The target is Mini-ribonuclease 3 from Bacillota.

Target sequence: MRTYSPITLAFVGDAVYELLVRQYIAQHMNAPANKLHLKAVERVCCTFQSQAFARIEPVLTQEEADVFRRGRNSSTQRVPKHAKPVEYRRATGVEALFGYLYLKGDNQRIEELFARMMEDEGKTDSDSAQEKDNAQSHE

Starting nanobody, numbered sequentially along the chain: QLQLVESGGGLVQAGGSMRLSCAASNNINYLLVGWHRQAPGKQRELVAKIYIDHIDYADSVKGRFTISRDNTKNTVYLQMNSLKVEDTAVYYCAALRVLTQQLYWGQGTQVTVSS

Co-folded model of the target and the binder:
């Protein structure tokens, strides 16, 4: 297996993650192209990726966490003007992780992590009584 | 090698209720899962689907059927209420791996609604 730089991994992972977001939106929305693009932007932006990473962080293997950290640490200088640096770097780490998994052929793991990132904790489980809302409040 | 097994079908009177189960051999909560049905002499049609946090229904079953899943049991359910004779069909569970487009089907379970 070839060793790729974190920048290369994030470059590939950006496309993989966006493909998954677009497929996710297409599965439940039939709308004009501009509305589809707006929904995609919501989920590919640094803020969303950074927040959604919290849902996968506890289930990463050590190898996966190392790839994330390499990607996060590789993007220290060119943060977009309106992006928060921490969020931008975490998003780059997420993209590197998805690029890594894609290039090693672990498609099932990609789908598992993506599903966790997209889950709204209040909406993911329609089991009747199993998840009565004894979860802690919003913070 | 994902395997899907439907259960819960049978005979029910119109106006009644029934719950179908689709048990998977592996975790399916990251897959697009749907219920399809095929009445005699008709094409198979999508009834309901669930993908991550989104659920969609065919217009003919909206408000009467509910798809849900239990992530701890690798199982997806179809709760069917206010059943009509035209709901009589073989019901199939299907799961899709979205990156590879690999599609898996169960063997089907018969639902017969008598008037």
């Amino acid at each position: 297996m070839r060793t790729y730089s974190p920048i290369t991994l994030a470059f590939v992972g950006d496309a993989v993650y966006e493909l998954l977001v677009r497929q996710y939106i297409a599965q439940h929305m039939n709308a004009p192209a501009n509305k589809l693009h707006l929904k995609a932007v919501e989920r590919v932006c640094c803020t969303f990726q950074s927040q959604a990473f919290a849902r996968i962080e506890p289930v990463l293997t050590q190898e996966e966490a190392d790839v994330f950290r390499r990607g996060r640490n590789s993007s220290t200088q060119r943060v977009p003007k309106h992006a928060k640096p921490v969020e931008y770097r975490r998003a780059t780490g997420v993209e590197a992780l998805f690029g890594y998994l894609y290039l090693k052929g672990d498609n099932q793991r990609i789908e598992e992590l993506f599903a966790r990132m997209m889950e709204d904790e209040g909406k993911t489980d329609s089991d009747s009584a199993q998840e009565k809302d004894n979860a802690q409040s919003h913070e | 090698q994902l395997q899907l097994v439907e259960s819960g079908g049978g005979l029910v009177q119109a106006g009644g209720s029934m719950r179908l189960s689709c048990a998977a051999s592996n975790n399916i909560n990251y897959l697009l899962v749907g219920w399809h049905r095929q009445a005699p002499g008709k094409q198979r049609e999508l009834v309901a689907k669930i993908y991550i946090d989104h659920i969609d229904y065919a217009d003919s079953v909206k408000g009467r059927f509910t798809i849900s899943r239990d992530n701890t049991k690798n199982t997806v359910y179809l709760q069917m209420n206010s059943l009509k004779v035209e709901d009589t069909a073989v019901y199939y569970c299907a799961a899709l791996r979205v990156l590879t487009q690999q599609l898996y089907w169960g063997q089907g379970t018969q639902v017969t609604v008598s008037s």

Every structure and outcome here reflects a computed view of the interface, not a laboratory measurement.

Problem 1. The binder's H54, in CDR2, rests against the target's Y24 and H28 and hydrogen-bonds to both. Is H54→D worth pursuing for binding?

Solution. No, it is predicted to bind worse, and the starting sequence remains the working design. The variant has no reliable pose, but aspartate may be too short to cover the two target rings.

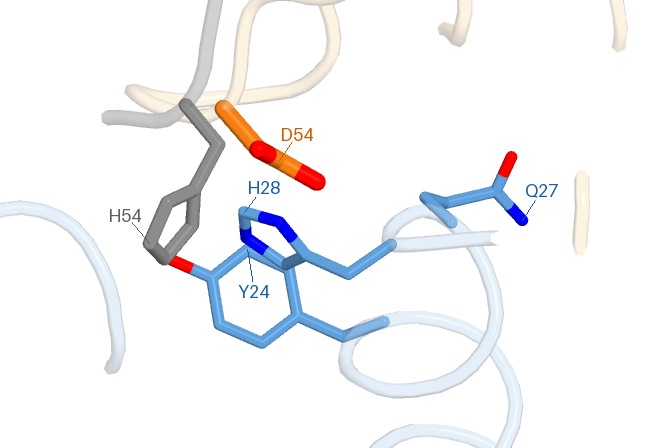
H54→D, with the old side chain in gray, the new one in orange, and target residues Y24, Q27 and H28 in blue. Only one of the repeated predictions is pictured each time, with dashes for its possible hydrogen bonds; the text follows the consensus of the predictions, so the two can differ.

Problem 2. Also in CDR2, Y51 lies against the target's Y24 and Q27. Is the Y51→P variant a poorer binder than the working design?

Solution. Yes, a far poorer one in the prediction, so it is dropped. Its placement on the target is uncertain. Proline removes the aromatic ring and constrains the backbone, and either change could unsettle CDR2.

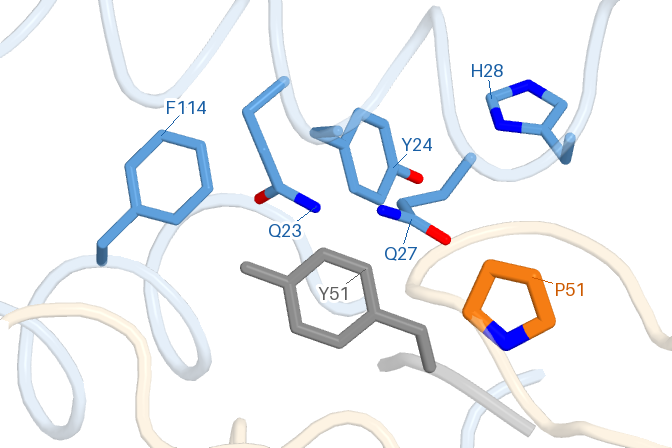
Y51→P laid onto the earlier design's pose, near target residues Y24, Q27 and H28.

Problem 3. H54→G removes the binder side chain that meets the target's Y24 and H28. Should it be avoided?

Solution. Yes, predicted binding drops sharply, and H54 stays. No dependable pose emerges. Glycine probably costs more than aspartate because it leaves nothing to cover the rings and also loosens the loop.

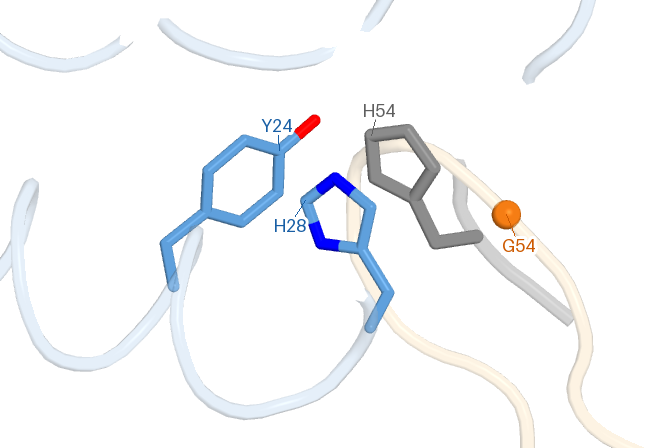
H54→G laid onto the earlier design's pose, beside target residues Y24 and H28.

Problem 4. The binder's Y51 contacts the target's Y24 and Q27, while R97 in CDR3 only grazes the target's Q108 and E111. If the working design acquired Y51→K + R97→G, which way would binding move?

Solution. Steeply downward, the prediction says, so neither is kept. The variant cannot be placed with confidence. Losing the tyrosine ring is a plausible cause, but this round cannot separate the two substitutions.

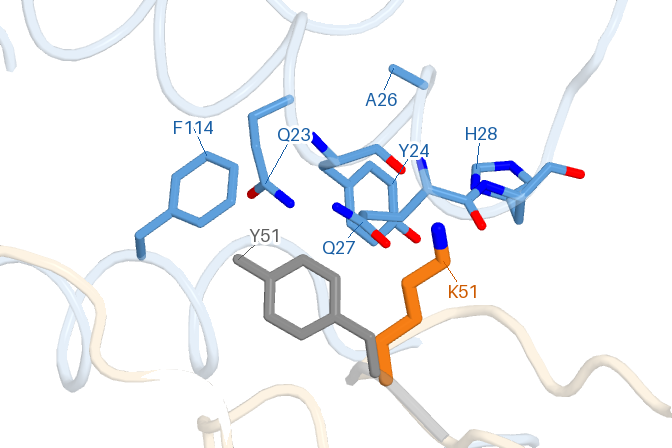
Y51→K laid onto the earlier design's pose, near target residues Y24, Q27 and H28.

Problem 5. H54→E puts a longer acid than aspartate where the binder's histidine hydrogen-bonds to the target's Y24 and H28. Is it worth pursuing?

Solution. Not for binding, which is predicted to be about unchanged, so H54 remains. E54 loses the hydrogen bonds but still leans on both rings. Elsewhere, the binder's Y51 loses contact with the target's Q27, and its D53 sits near the like-charged target residue D120. Taken with aspartate and glycine, this suggests that reaching the rings matters more than hydrogen-bonding to them.

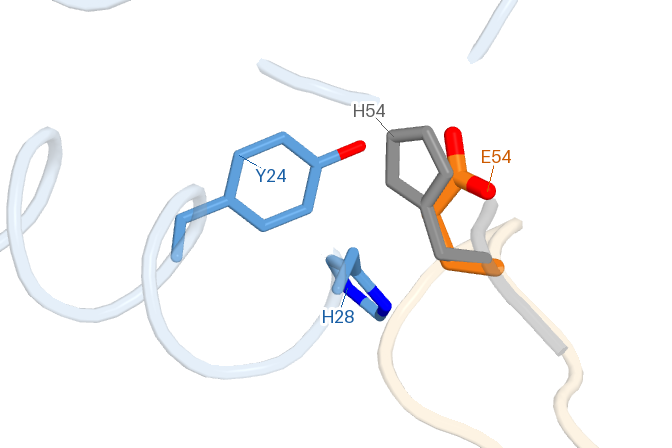
H54→E beside target residues Y24 and H28.

Problem 6. In CDR1, Y30 lies along the target's helical residues Q108, E111 and E112. Is the Y30→F variant a poorer binder than the working design?

Solution. No, it is modelled as roughly equivalent, and Y30 is retained. The pose shifts, yet F30 meets the same residues. The ring appears to do the work, with little help from the hydroxyl.

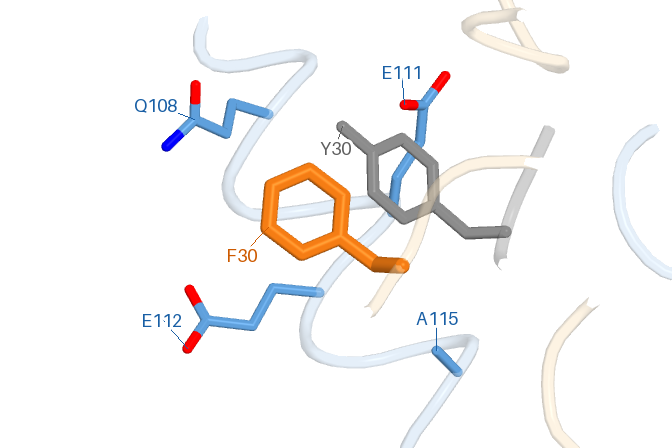
Y30→F with target residues Q108, E111, E112 and A115.

Problem 7. V98 in CDR3 makes only glancing contact with the target's Q23 and E111. Should V98→W be avoided?

Solution. Yes, computed binding falls, and valine stays. There is no trustworthy pose to inspect, but the bulky indole may not fit between the target helices that carry Q23 and E111.

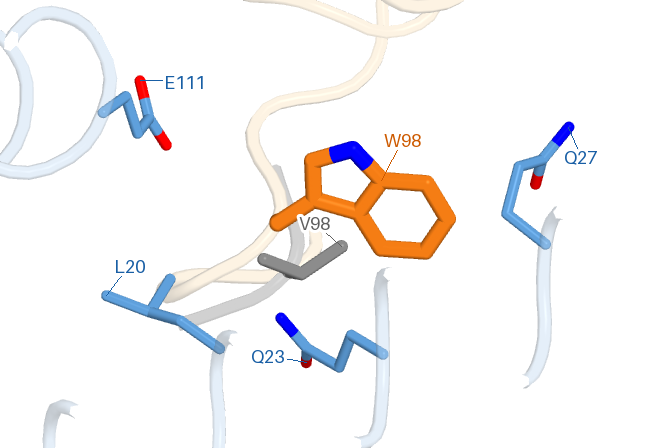
V98→W with target residues L20, Q23, Q27 and E111.

Problem 8. D56 in CDR2 just brushes the target's Q27 and H28. If the working design acquired D56→T, which way would binding move?

Solution. Upward, by the prediction, and T56 joins the working design. The pose shifts and threonine makes no lasting contact with the target, so its contacts do not explain the gain. Shedding a negative charge might help at a site with several acidic residues.

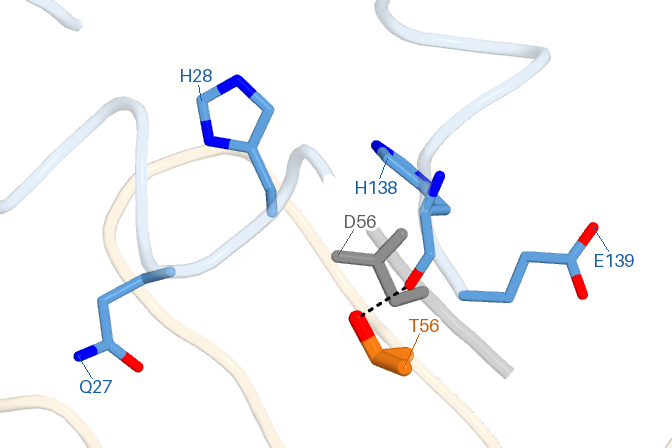
D56→T with target residues Q27, H28, H138 and E139.

Problem 9. In the updated working design, V98 sits against the target's Q23. Is V98→H worth pursuing for binding?

Solution. No, it is expected to bind worse and is set aside. H98 touches the target's Q23 and Q27, hydrogen-bonds to Q27, and bonds through its backbone to E111. The pose shifts, and the binder's R97 loses a salt bridge with E111. These contacts do not clearly explain the decline, though histidine and tryptophan together suggest that rings fit poorly here.

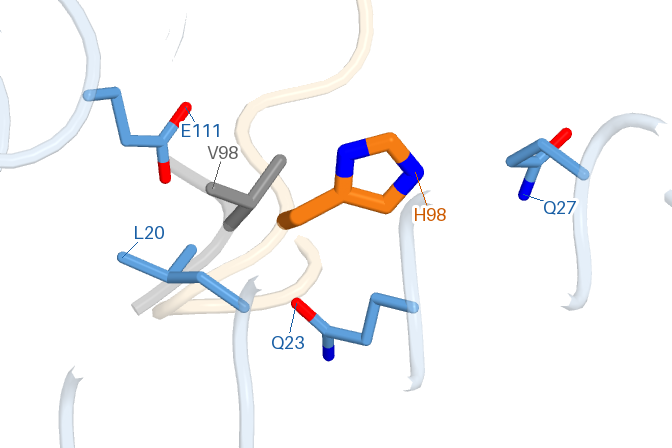
V98→H with target residues L20, Q23, Q27 and E111.

Problem 10. I52 in CDR2 nestles among the target's Y24, F114, A115, M118 and E119. Is the I52→F variant a poorer binder than the working design?

Solution. Yes, it is predicted to be much poorer, so I52 is kept. The variant finds no convincing pose. This largely hydrophobic pocket probably suits the size of isoleucine and lacks room for a rigid phenyl ring.

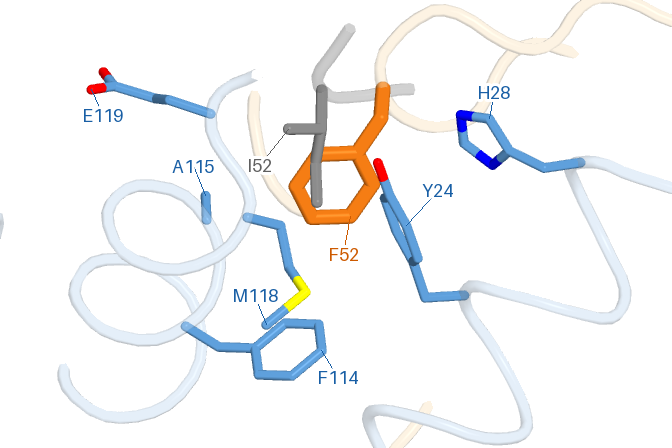
I52→F among target residues Y24, F114, A115, M118 and E119.

Problem 11. In CDR3, L96 has no consistent target contact, whereas L99 fits against the target's L20, N107, I110 and E111, with a backbone hydrogen bond to E111. Should L96→F + L99→I be avoided?

Solution. Yes, modelled binding drops, and both leucines stay. In a shifted pose, F96 also lacks a steady contact, while I99 loses the target's I110 and keeps the rest. Branching closer to the backbone may shorten its reach, although F96 could share the blame.

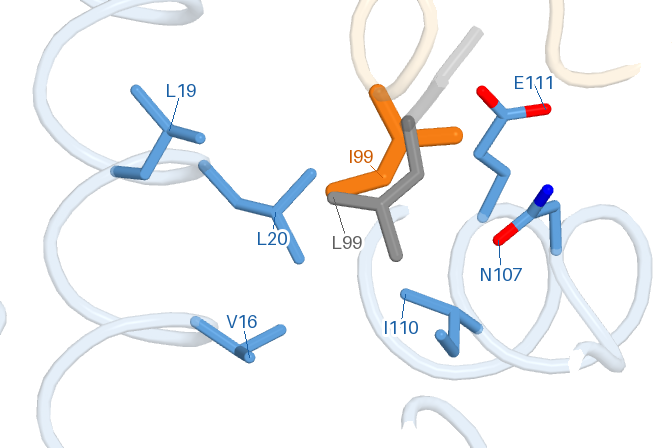
L99→I with target residues L20, N107, I110 and E111.

Problem 12. The binder's L99 touches the target's nonpolar L20 and I110, as well as N107 and E111. If the working design acquired L99→E, which way would binding move?

Solution. Far downward, according to the prediction, so leucine remains. No pose is well supported. A carboxylate would likely be costly to bury against nonpolar side chains, and the target's E111 could repel it.

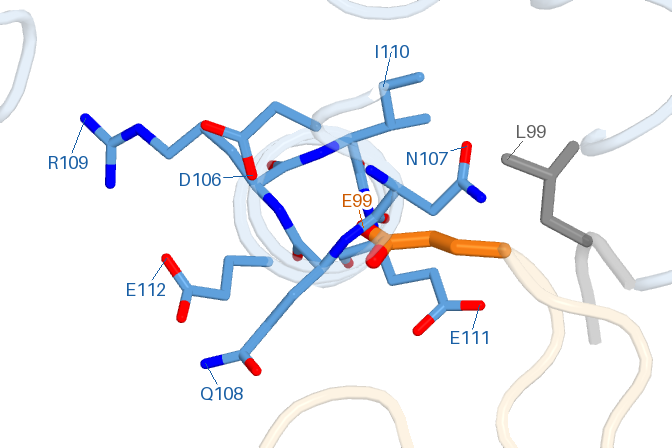
L99→E laid onto the earlier design's pose, near target residues N107, I110 and E111.

Problem 13. The binder's L96 has no regular partner on the target, and its neighbour R97 forms a salt bridge with the target's E111. Is L96→K + R97→F worth pursuing for binding?

Solution. Yes, it is predicted to bind better, and both substitutions enter the working design. F97 trades the salt bridge for packing against the target's Q108 and E111, while K96 makes no stable contact. The pose shifts, and L32 in CDR1 leaves the target's Q27. The salt bridge seems dispensable, and lysine may suit position 96 better than leucine, but neither substitution can be credited alone.

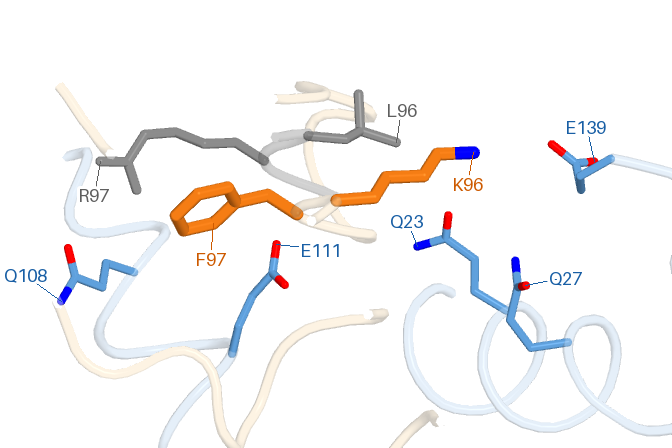
L96→K + R97→F with target residues Q23, Q27, Q108 and E111.

Problem 14. The binder's F97 now rests on the target's Q108 and E111. Is the F97→S variant a poorer binder than the working design?

Solution. No, it is computed to be a better binder, and S97 is carried forward. Serine hydrogen-bonds to the target's E111 as the pose shifts, while the binder's Y30 gives up a hydrogen bond to the target's Q108. A small polar side chain may let CDR3 settle against E111 more comfortably than a ring does.

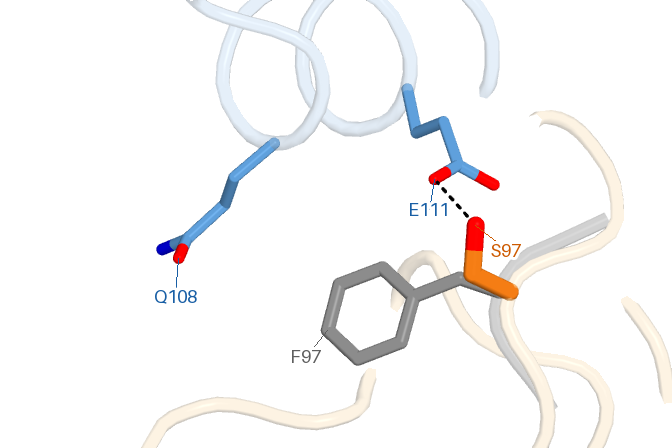
F97→S beside target residues Q108 and E111.

Problem 15. The binder's Y51 still lies against the target's Y24 and Q27. Should Y51→V be avoided?

Solution. Yes, predicted binding falls a long way, and tyrosine stays. V51 touches the target's Y24, Q27 and H28, and the binder's L32 regains Q27. In the shifted pose, however, CDR3 loses the backbone hydrogen bond from V98 to the target's E111 and the contact from T100 to the target's N107. The tyrosine ring may hold the binder at an angle that lets both loops engage.

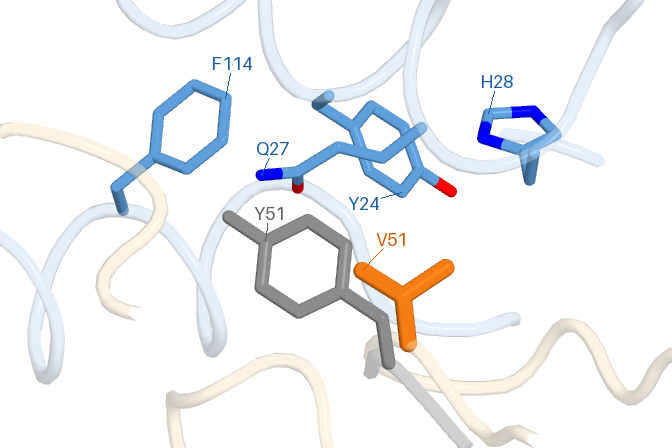
Y51→V with target residues Y24, Q27, H28 and F114.

The best design overall comes from round 14 and carries D56→T + L96→K + R97→S relative to the start. It is predicted to bind far better than the start, with moderate confidence in the modelled interface.

Final sequence: QLQLVESGGGLVQAGGSMRLSCAASNNINYLLVGWHRQAPGKQRELVAKIYIDHITYADSVKGRFTISRDNTKNTVYLQMNSLKVEDTAVYYCAAKSVLTQQLYWGQGTQVTVSS

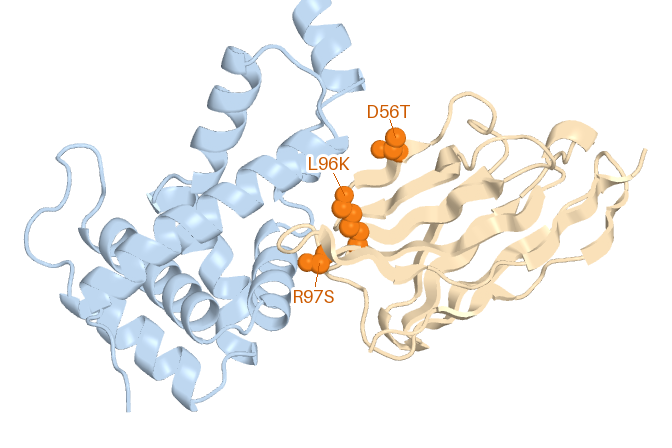
The whole final complex, with the target in pale blue, the binder in pale orange, and the side chains that differ from the start as orange spheres.

The predictions favor a binder with two well-fitted aliphatic anchors: I52 against the target's Y24, F114, A115 and M118, and L99 against its L20 and I110. In CDR2, they also favor tyrosine at 51 and a side chain at 54 that reaches the target's Y24 and H28, as histidine and glutamate do. The binder's K49 and D53 add hydrogen bonds to the target's Q27 and Y24 respectively, though neither is varied here. At binder position 56, threonine is preferred to aspartate.

Around the target's E111, the favored binder offers an aromatic ring at 30, a small hydrogen-bonding serine at 97, and backbone hydrogen bonds from V98 and L99. Lysine at 96 accompanies these, with its own contribution unresolved. The predictions argue against proline or valine at 51, phenylalanine at 52, glycine or aspartate at 54, aromatic rings at 98, and a negative charge at 99.